Biochemist: An aspartate on one of the target's helices sits against an arginine, a leucine and a tyrosine from the same antibody loop. The target is the UPF0437 protein asl1434 from Nostoc sp., and the binder is an Fv, numbered sequentially along each chain.

Target: MQVEETSIEEIQTKIKRLNSKAGQMKMDLHDLAEGLPTDYTQLMDVAAATYEIYRQLDELKQELKKLENAK

Starting design: VH: EVQLVESGAEVKKPGSSVKVSCKASGDTFDFFILSWVRQAPGQGLEWMGGIIMFIGAANYAQKFQGRVTITADESTSTAYMELSSLRSEDTAVYYCARVRRAPRRRRRLFYIMDVWGQGTTVTVSS VL: QSALTQPASVSGSLGQSVTISCTGSSSDSGLISYISWYQQHPGKAPNLMIYDTDRASGVSNRFSGSKSGNTASLTISGLQAEDEADYYCSSFLSIYRYVFGGGTKLTVL

Predicted starting complex, target first:
């Protein structure tokens, strides 16, 4: 096994924490969409922040799968 | 109850860099956006940049683009602002502030700076 | 040259009312929609007083915010000595991009 075994637990913890925060940003995006055209000037930055959270989650989930498959 | 505690005062020479820390304590599990705001002696408040702590996404005022770097260490709930190529005009108090969505009804986005650090005095002397 | 313009100073007597204005540059529009007001005493960090037209938690009802056209206003009624401070309007262009007005020094006579 690799030196990376403790990374599985660290990655799992990061995924949990980031999922919790993703929920907060997702609610902001939802409320923005329901209120359009109000706040349309916020669309790009709110969407970009939401995209980045899920991009990071996807990367963490892929890394976790690789480490678990290597066991 | 969130509190923001900044690093201590600094005296720097022109041309050097300064890195100010801002540590959040209390209930820090909420989603955090942190802003950095400075105030030169006798002057008004000037927004420098901000960061979404948990994803590390930073944005900067155009005036500081290229000289300022804002980073975060989520494991210690600490954000950092580094300003390079210091000049005497950079002598100021540097505040960090938490940005959060205001408690509003309906589907309106409104973000406020509701918690502020105590400020870090940076003096750039020749 | 801030995008938000405030008078440099205003004054009022104890017990009276004072209004501090914050005007957006030109009639563009987005800045006044997101105005907040901060109070700053000497040597202290700013403190949020008003966001949009709502009072922040714990702020006295002597403080009120209003908007008309391209101008936001902070009104302080029943002036007290501790109201003597600097007042800043701010707006946000996005979730982490902000601008401040130049600030207004309030003197209580």
């Amino acid at each position: 096994m690799q030196v990376e075994e403790t990374s599985i637990e660290e990655i799992q913890t990061k995924i949990k924490r980031l999922n919790s925060k993703a929920g907060q940003m997702k609610m902001d995006l939802h409320d923005l969409a329901e209120g359009l055209p109000t706040d349309y000037t916020q669309l790009m930055d709110v969407a970009a922040a939401t995209y980045e959270i899920y991009r990071q989650l996807d990367e963490l989930k892929q890394e976790l799968k690789k480490l678990e498959n290597a066991k | 109850e969130v509190q923001l505690v900044e690093s201590g005062a600094e005296v720097k020479k022109p041309g050097s860099s300064v890195k100010v820390s801002c540590k959040a304590s209390g209930d820090t599990f909420d989603f955090f956006i942190l802003s950095w705001v400075r105030q030169a002696p006798g002057q008004g408040l000037e927004w420098m940049g901000g960061i979404i702590m948990f994803i590390g996404a930073a944005n900067y005022a155009q005036k500081f683009q290229g000289r300022v770097t804002i980073t975060a260490d989520e494991s210690t709930s600490t954000a950092y602002m580094e300003l390079s190529s210091l000049r005497s005009e950079d002598t100021a108090v540097y505040y960090c502030a938490r940005v959060r969505r205001a408690p509003r009804r309906r589907r309106r986005l409104f973000y406020i700076m509701d918690v502020w650090g105590q400020g870090t005095t940076v003096t750039v002397s020749s | 040259q801030s995008a938000l313009t405030q008078p440099a100073s205003v004054s009022g007597s104890l017990g009276q009312s004072v209004t501090i204005s914050c005007t957006g540059s030109s009639s563009d529009s987005g800045l006044i929609s997101y105005i907040s007001w901060y109070q700053q005493h000497p040597g202290k960090a700013p403190n949020l007083m008003i966001y949009d037209t709502d009072r922040a938690s714990g702020v006295s009802n002597r403080f009120s915010g209003s908007k008309s056209g391209n101008t936001a206003s902070l009104t302080i009624s029943g002036l007290q000595a501790e109201d003597e401070a600097d007042y800043y309007c701010s707006s946000f262009l996005s979730i982490y991009r902000y601008v401040f007005g130049g600030g207004t020094k309030l003197t209580v006579l």

What kind of evidence do we have?

Structural biologist: Every structure and outcome here is a prediction, and none rests on a binding measurement. Each variant is compared with the reference, the best design so far.

Biochemist: What does light leucine 93 to tyrosine do?

Structural biologist: It scores level with the starting design. In CDR-L3, Leu93 makes a backbone hydrogen bond to target Gln42, while tyrosine only grazes target Thr41 and Gln42. Heavy Leu109 gains a backbone bond to Gln42, which may compensate.

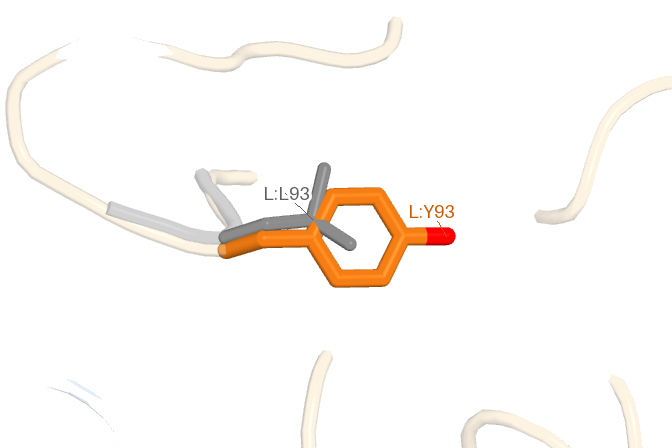
Light leucine 93 to tyrosine, with the old side chain gray, the new one orange and target residues, in views that include them, blue. Throughout, dashed lines are the polar contacts of just the one model drawn; only those that persist from model to model count as bonds in the text.

Biochemist: And heavy phenylalanine 31 to valine?

Structural biologist: Predicted binding is about the same. This CDR-H1 ring lies against target Lys21, Gln24 and Met25, with a backbone hydrogen bond to Gln24. Valine hardly reaches Lys21, but neighboring heavy Phe32 takes up contact with Lys21 and Met25.

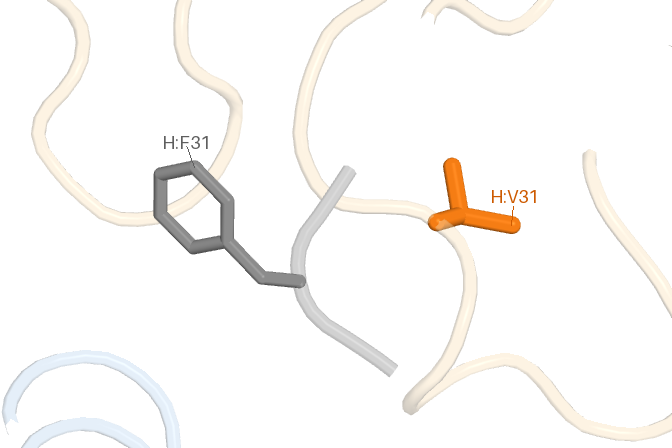
Heavy phenylalanine 31 to valine, with the old binder overlaid on the new pose.

Biochemist: What about heavy phenylalanine 31 to isoleucine?

Structural biologist: The calculation has no clear preference. Isoleucine also just brushes target Lys21, and heavy Phe32 again meets target Met25.

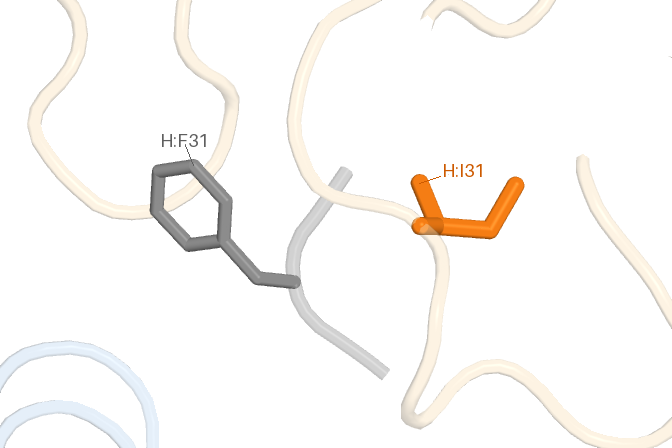
Heavy phenylalanine 31 to isoleucine, with the old binder overlaid on the new pose.

Biochemist: And a polar swap, heavy phenylalanine 31 to glutamine?

Structural biologist: It roughly ties with the reference. Glutamine makes little contact, while heavy Phe32 covers target Lys21 and Met25.

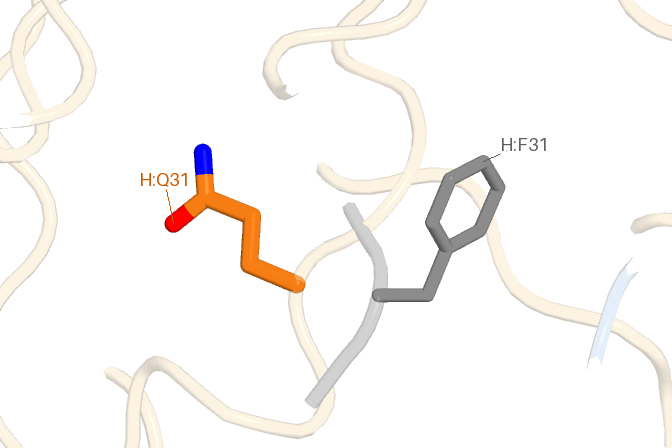
Heavy phenylalanine 31 to glutamine, with the old binder overlaid on the new pose.

Biochemist: How does heavy phenylalanine 31 to tryptophan fare?

Structural biologist: It too scores about level. Tryptophan makes a backbone hydrogen bond to target Lys21, heavy Asp30 bonds to target Gln24, and heavy Phe32 leans on Lys21. Position 31 seems tolerant, perhaps because its neighbors fill in.

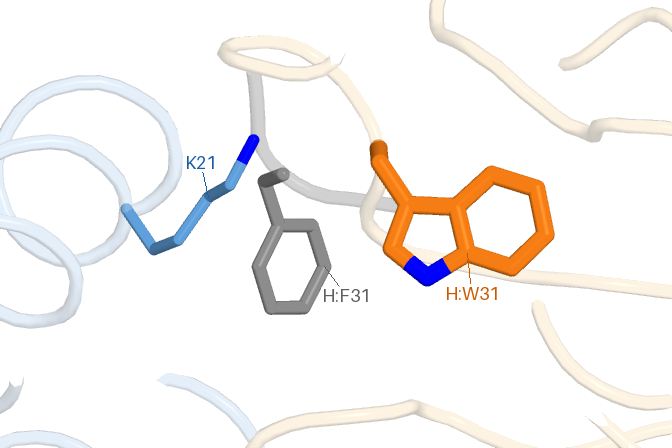
Heavy phenylalanine 31 to tryptophan beside target Lys21, with the old binder overlaid on the new pose.

Biochemist: What happens with heavy isoleucine 55 to asparagine?

Structural biologist: Predicted stability hardly changes. Ile55, in CDR-H2, rests against target Glu52, Ile53 and Gln56, and asparagine keeps only Glu52. New contacts elsewhere, including a hydrogen bond from heavy Thr28 to target Arg17, may offset the loss.

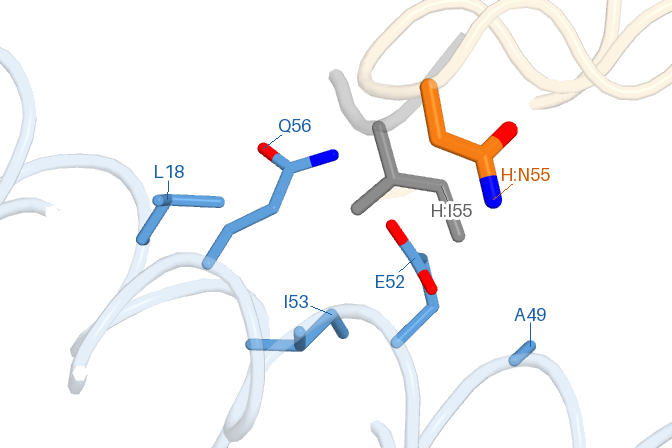
Heavy isoleucine 55 to asparagine, near target Glu52, Ile53 and Gln56.

Biochemist: And heavy leucine 109 to lysine?

Structural biologist: It is neither favored nor disfavored. This CDR-H3 leucine touches target Asp28, Leu32 and Gln42. Lysine stays against Asp28 and forms a salt bridge with target Asp31, apparently an even trade of packing for charge pairing.

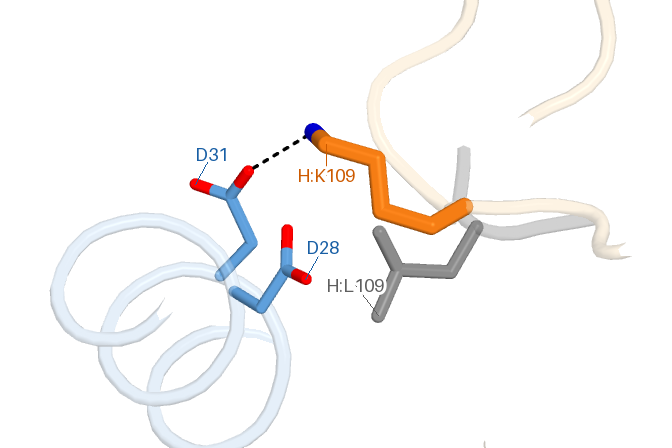
Heavy leucine 109 to lysine beside target Asp28 and Asp31, with the old binder overlaid on the new pose.

Biochemist: What about heavy phenylalanine 54 to tryptophan?

Structural biologist: The variant scores much like the reference. The larger CDR-H2 ring keeps target Lys21 and reaches Ile53, but heavy Phe31 loses contact with target Met25, possibly canceling any gain.

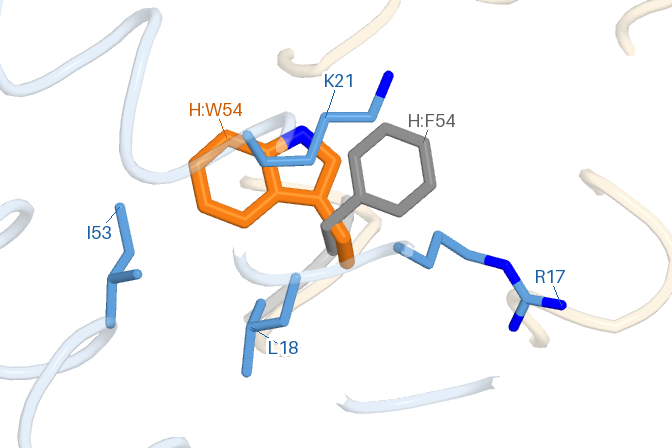
Heavy phenylalanine 54 to tryptophan, among target Arg17, Leu18, Lys21 and Ile53.

Biochemist: And light tyrosine 34 to asparagine?

Structural biologist: It is predicted to bind about equally well. The CDR-L1 tyrosine lies against target Asp39 and hydrogen bonds to it, whereas the shorter asparagine scarcely reaches. A new salt bridge from heavy Glu74 to target Lys14 may help balance that.

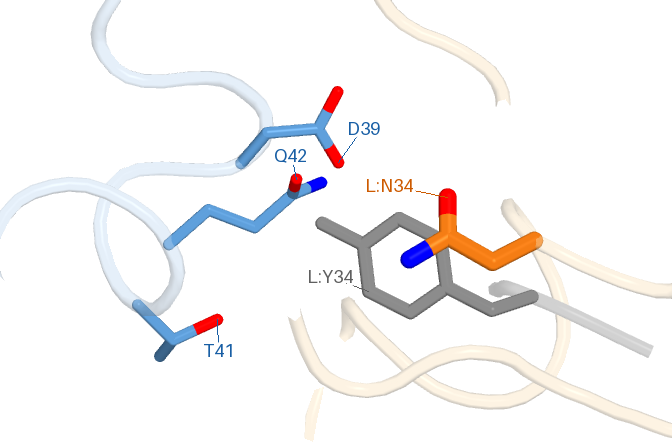
Light tyrosine 34 to asparagine, near target Asp39, Thr41 and Gln42.

Biochemist: How does heavy arginine 108 to tyrosine do?

Structural biologist: It probably scores below the reference, though that is uncertain. Arg108, in CDR-H3, meets a target loop, touching Thr38 and pairing with Asp39. Neutral tyrosine only skims Asp39, so the lost salt bridge is a plausible cost.

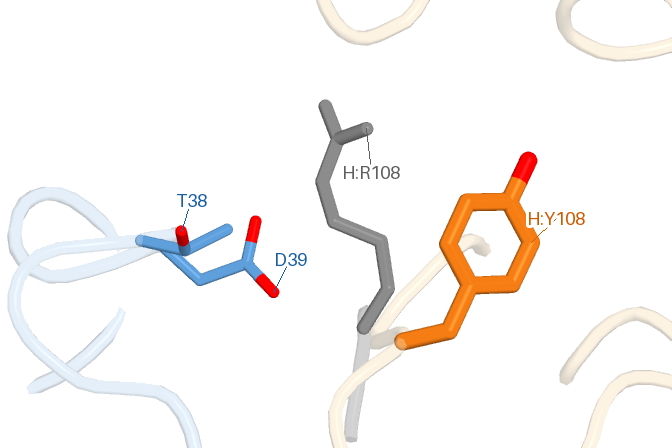
Heavy arginine 108 to tyrosine, beside target Thr38 and Asp39.

Biochemist: And light phenylalanine 92 to aspartate?

Structural biologist: That is predicted to destabilize the complex. The CDR-L3 ring rests on target Gln42, while aspartate finds no lasting partner, and heavy chain contacts shift too. Besides removing packing, it may be repelled by this acidic stretch of the target.

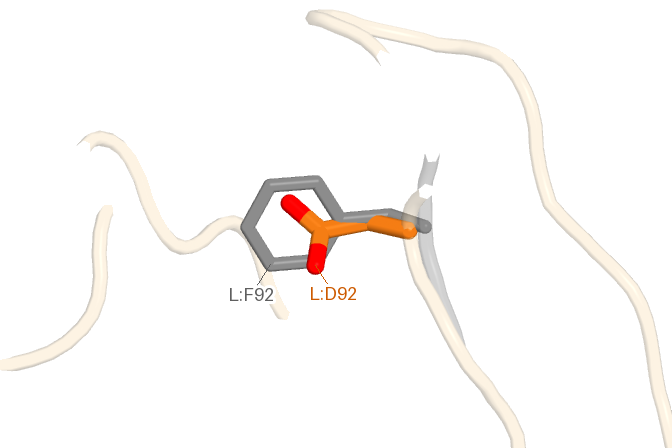
Light phenylalanine 92 to aspartate, with the old binder overlaid on the new pose.

Biochemist: What does heavy arginine 107 to histidine do?

Structural biologist: It scores about even, so the starting design remains the reference. This CDR-H3 arginine touches target Asp31 and forms a salt bridge with Glu34. Histidine merely lies against Glu34, suggesting that the bridge is dispensable.

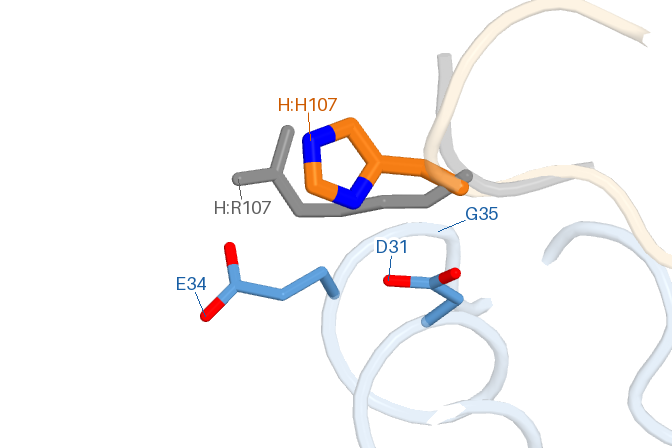
Heavy arginine 107 to histidine, near target Asp31, Glu34 and Gly35.

Biochemist: And heavy tyrosine 111 to phenylalanine?

Structural biologist: It is predicted to bind far better and becomes the reference. Removing the hydroxyl from this CDR-H3 residue ends its hydrogen bond to target Asp28, leaving only a glancing contact. Light Ser94 gains contact with target Gln42, but several backbone hydrogen bonds disappear, so the contacts don't explain the gain. Perhaps the hydroxyl costs more to strip of water than its bond repays.

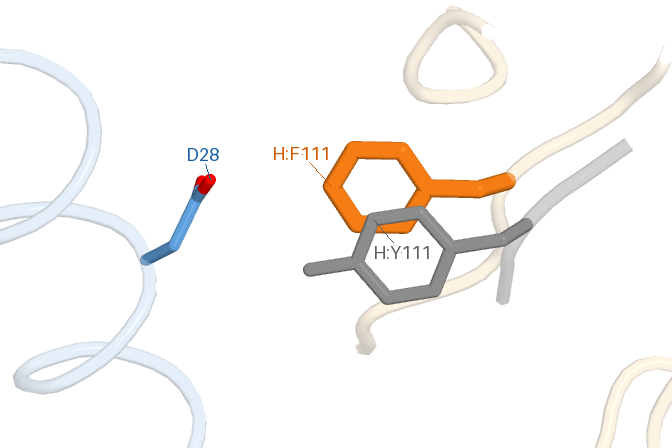
Heavy tyrosine 111 to phenylalanine, beside target Asp28.

Biochemist: With heavy Phe111 in place, what does heavy isoleucine 55 to asparagine do?

Structural biologist: Now it scores far below the reference. Asparagine again gives up target Ile53 and Gln56, and this time the light chain also loses packing against target Asp39 and Gln42. A swap tolerated in one background can be costly in another.

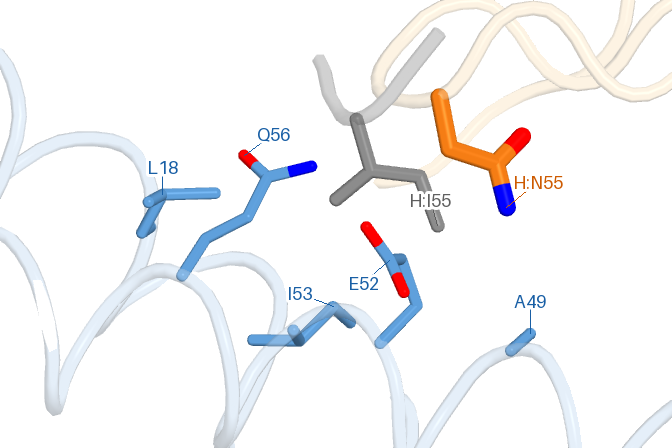
Heavy isoleucine 55 to asparagine, with target Leu18, Ala49, Glu52, Ile53 and Gln56.

Biochemist: And heavy leucine 109 to lysine in this background?

Structural biologist: The calculation strongly disfavors it. Lysine pairs with target Asp31 but loses leucine's contacts with Asp28 and Leu32, while heavy Arg101 loses its own bridge to Asp31. The lysine may simply displace an existing partner at the price of good packing.

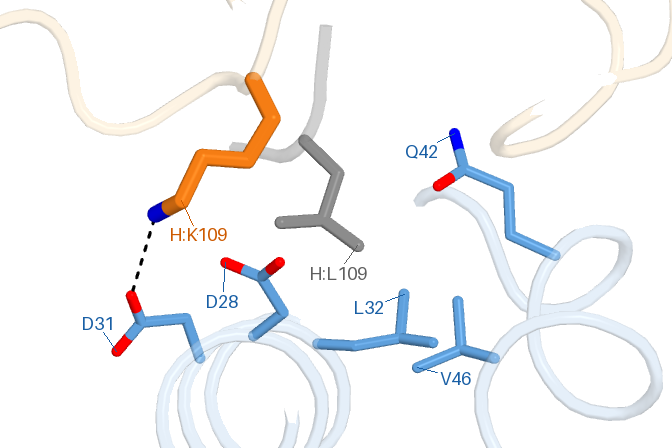
Heavy leucine 109 to lysine, near target Asp28, Asp31 and Leu32.

Biochemist: What about light tyrosine 96 to phenylalanine?

Structural biologist: It scores slightly above the reference and is carried forward with heavy Phe111. Either ring in this CDR-L3 position sits against target Asp45, and light Ile95 loses contact with target Val46. The hydroxyl seems unnecessary, but no new contact accounts for the small gain.

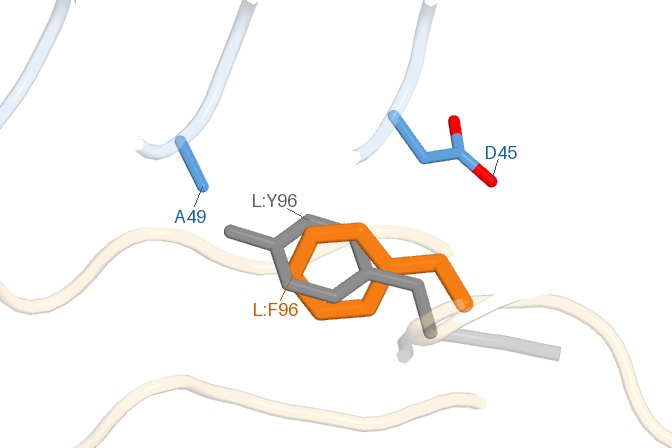
Light tyrosine 96 to phenylalanine, beside target Asp45 and Ala49.

Biochemist: And heavy phenylalanine 32 to aspartate?

Structural biologist: That swap is predicted to stabilize the complex slightly, and it is kept. In the reference, this CDR-H1 phenylalanine has no consistent contact with the target. Aspartate settles against target Lys21 and forms a salt bridge, while heavy Glu74 gains packing against target Arg17. A negative charge probably suits this basic patch.

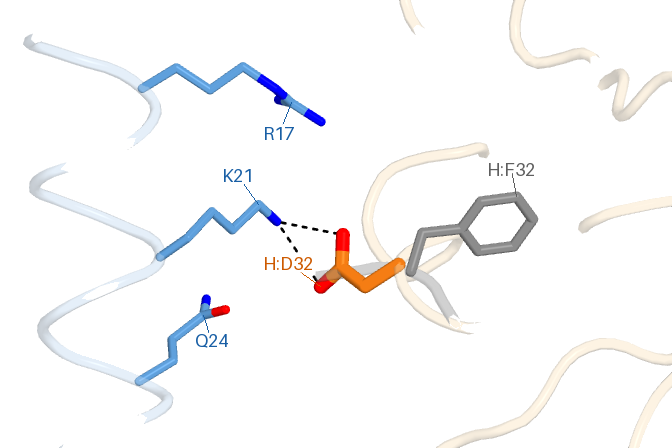
Heavy phenylalanine 32 to aspartate, near target Arg17, Lys21 and Gln24.

Biochemist: Which design comes out best overall?

Structural biologist: The one combining heavy tyrosine 111 to phenylalanine, light tyrosine 96 to phenylalanine and heavy phenylalanine 32 to aspartate. It is predicted to bind far better than the start, with a confidently modelled interface.

Final design: VH: EVQLVESGAEVKKPGSSVKVSCKASGDTFDFDILSWVRQAPGQGLEWMGGIIMFIGAANYAQKFQGRVTITADESTSTAYMELSSLRSEDTAVYYCARVRRAPRRRRRLFFIMDVWGQGTTVTVSS VL: QSALTQPASVSGSLGQSVTISCTGSSSDSGLISYISWYQQHPGKAPNLMIYDTDRASGVSNRFSGSKSGNTASLTISGLQAEDEADYYCSSFLSIFRYVFGGGTKLTVL

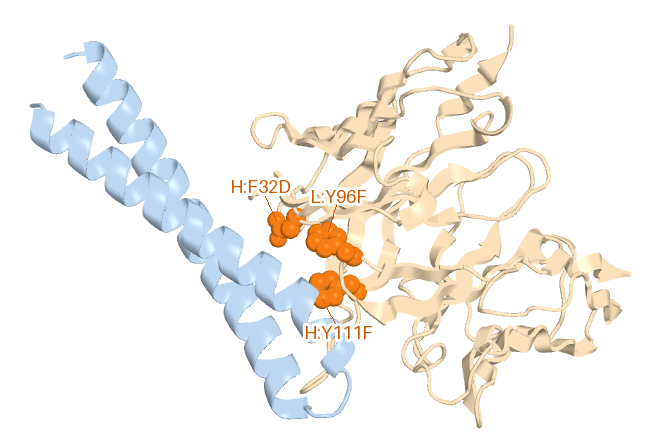
The whole final complex, with the target pale blue, the binder pale orange and the side chains that differ from the start as orange spheres.

Biochemist: So what does this target want from a binder?

Structural biologist: The predictions favor matching charge patch by patch. Heavy Asp32 and framework Glu74 face the target's basic Lys14, Arg17 and Lys21, while heavy Arg101 pairs with target Asp28 and Asp31. Heavy Arg108 is probably worth keeping, although in the final model it only rests against target Thr38.

They also favor nonpolar side chains, even beside acids: heavy Ile55 against target Glu52, Ile53 and Gln56, heavy Leu109 against target Asp28 and Leu32, and light Phe92 against target Gln42. Phenylalanine is preferred to tyrosine, strongly at heavy 111 and slightly at light 96. Heavy 31 accepts varied side chains, at least in the starting background.

The calculations argue against aspartate at light 92, probably against tyrosine at heavy 108 and, once heavy Phe111 is present, strongly against asparagine at heavy 55 or lysine at heavy 109.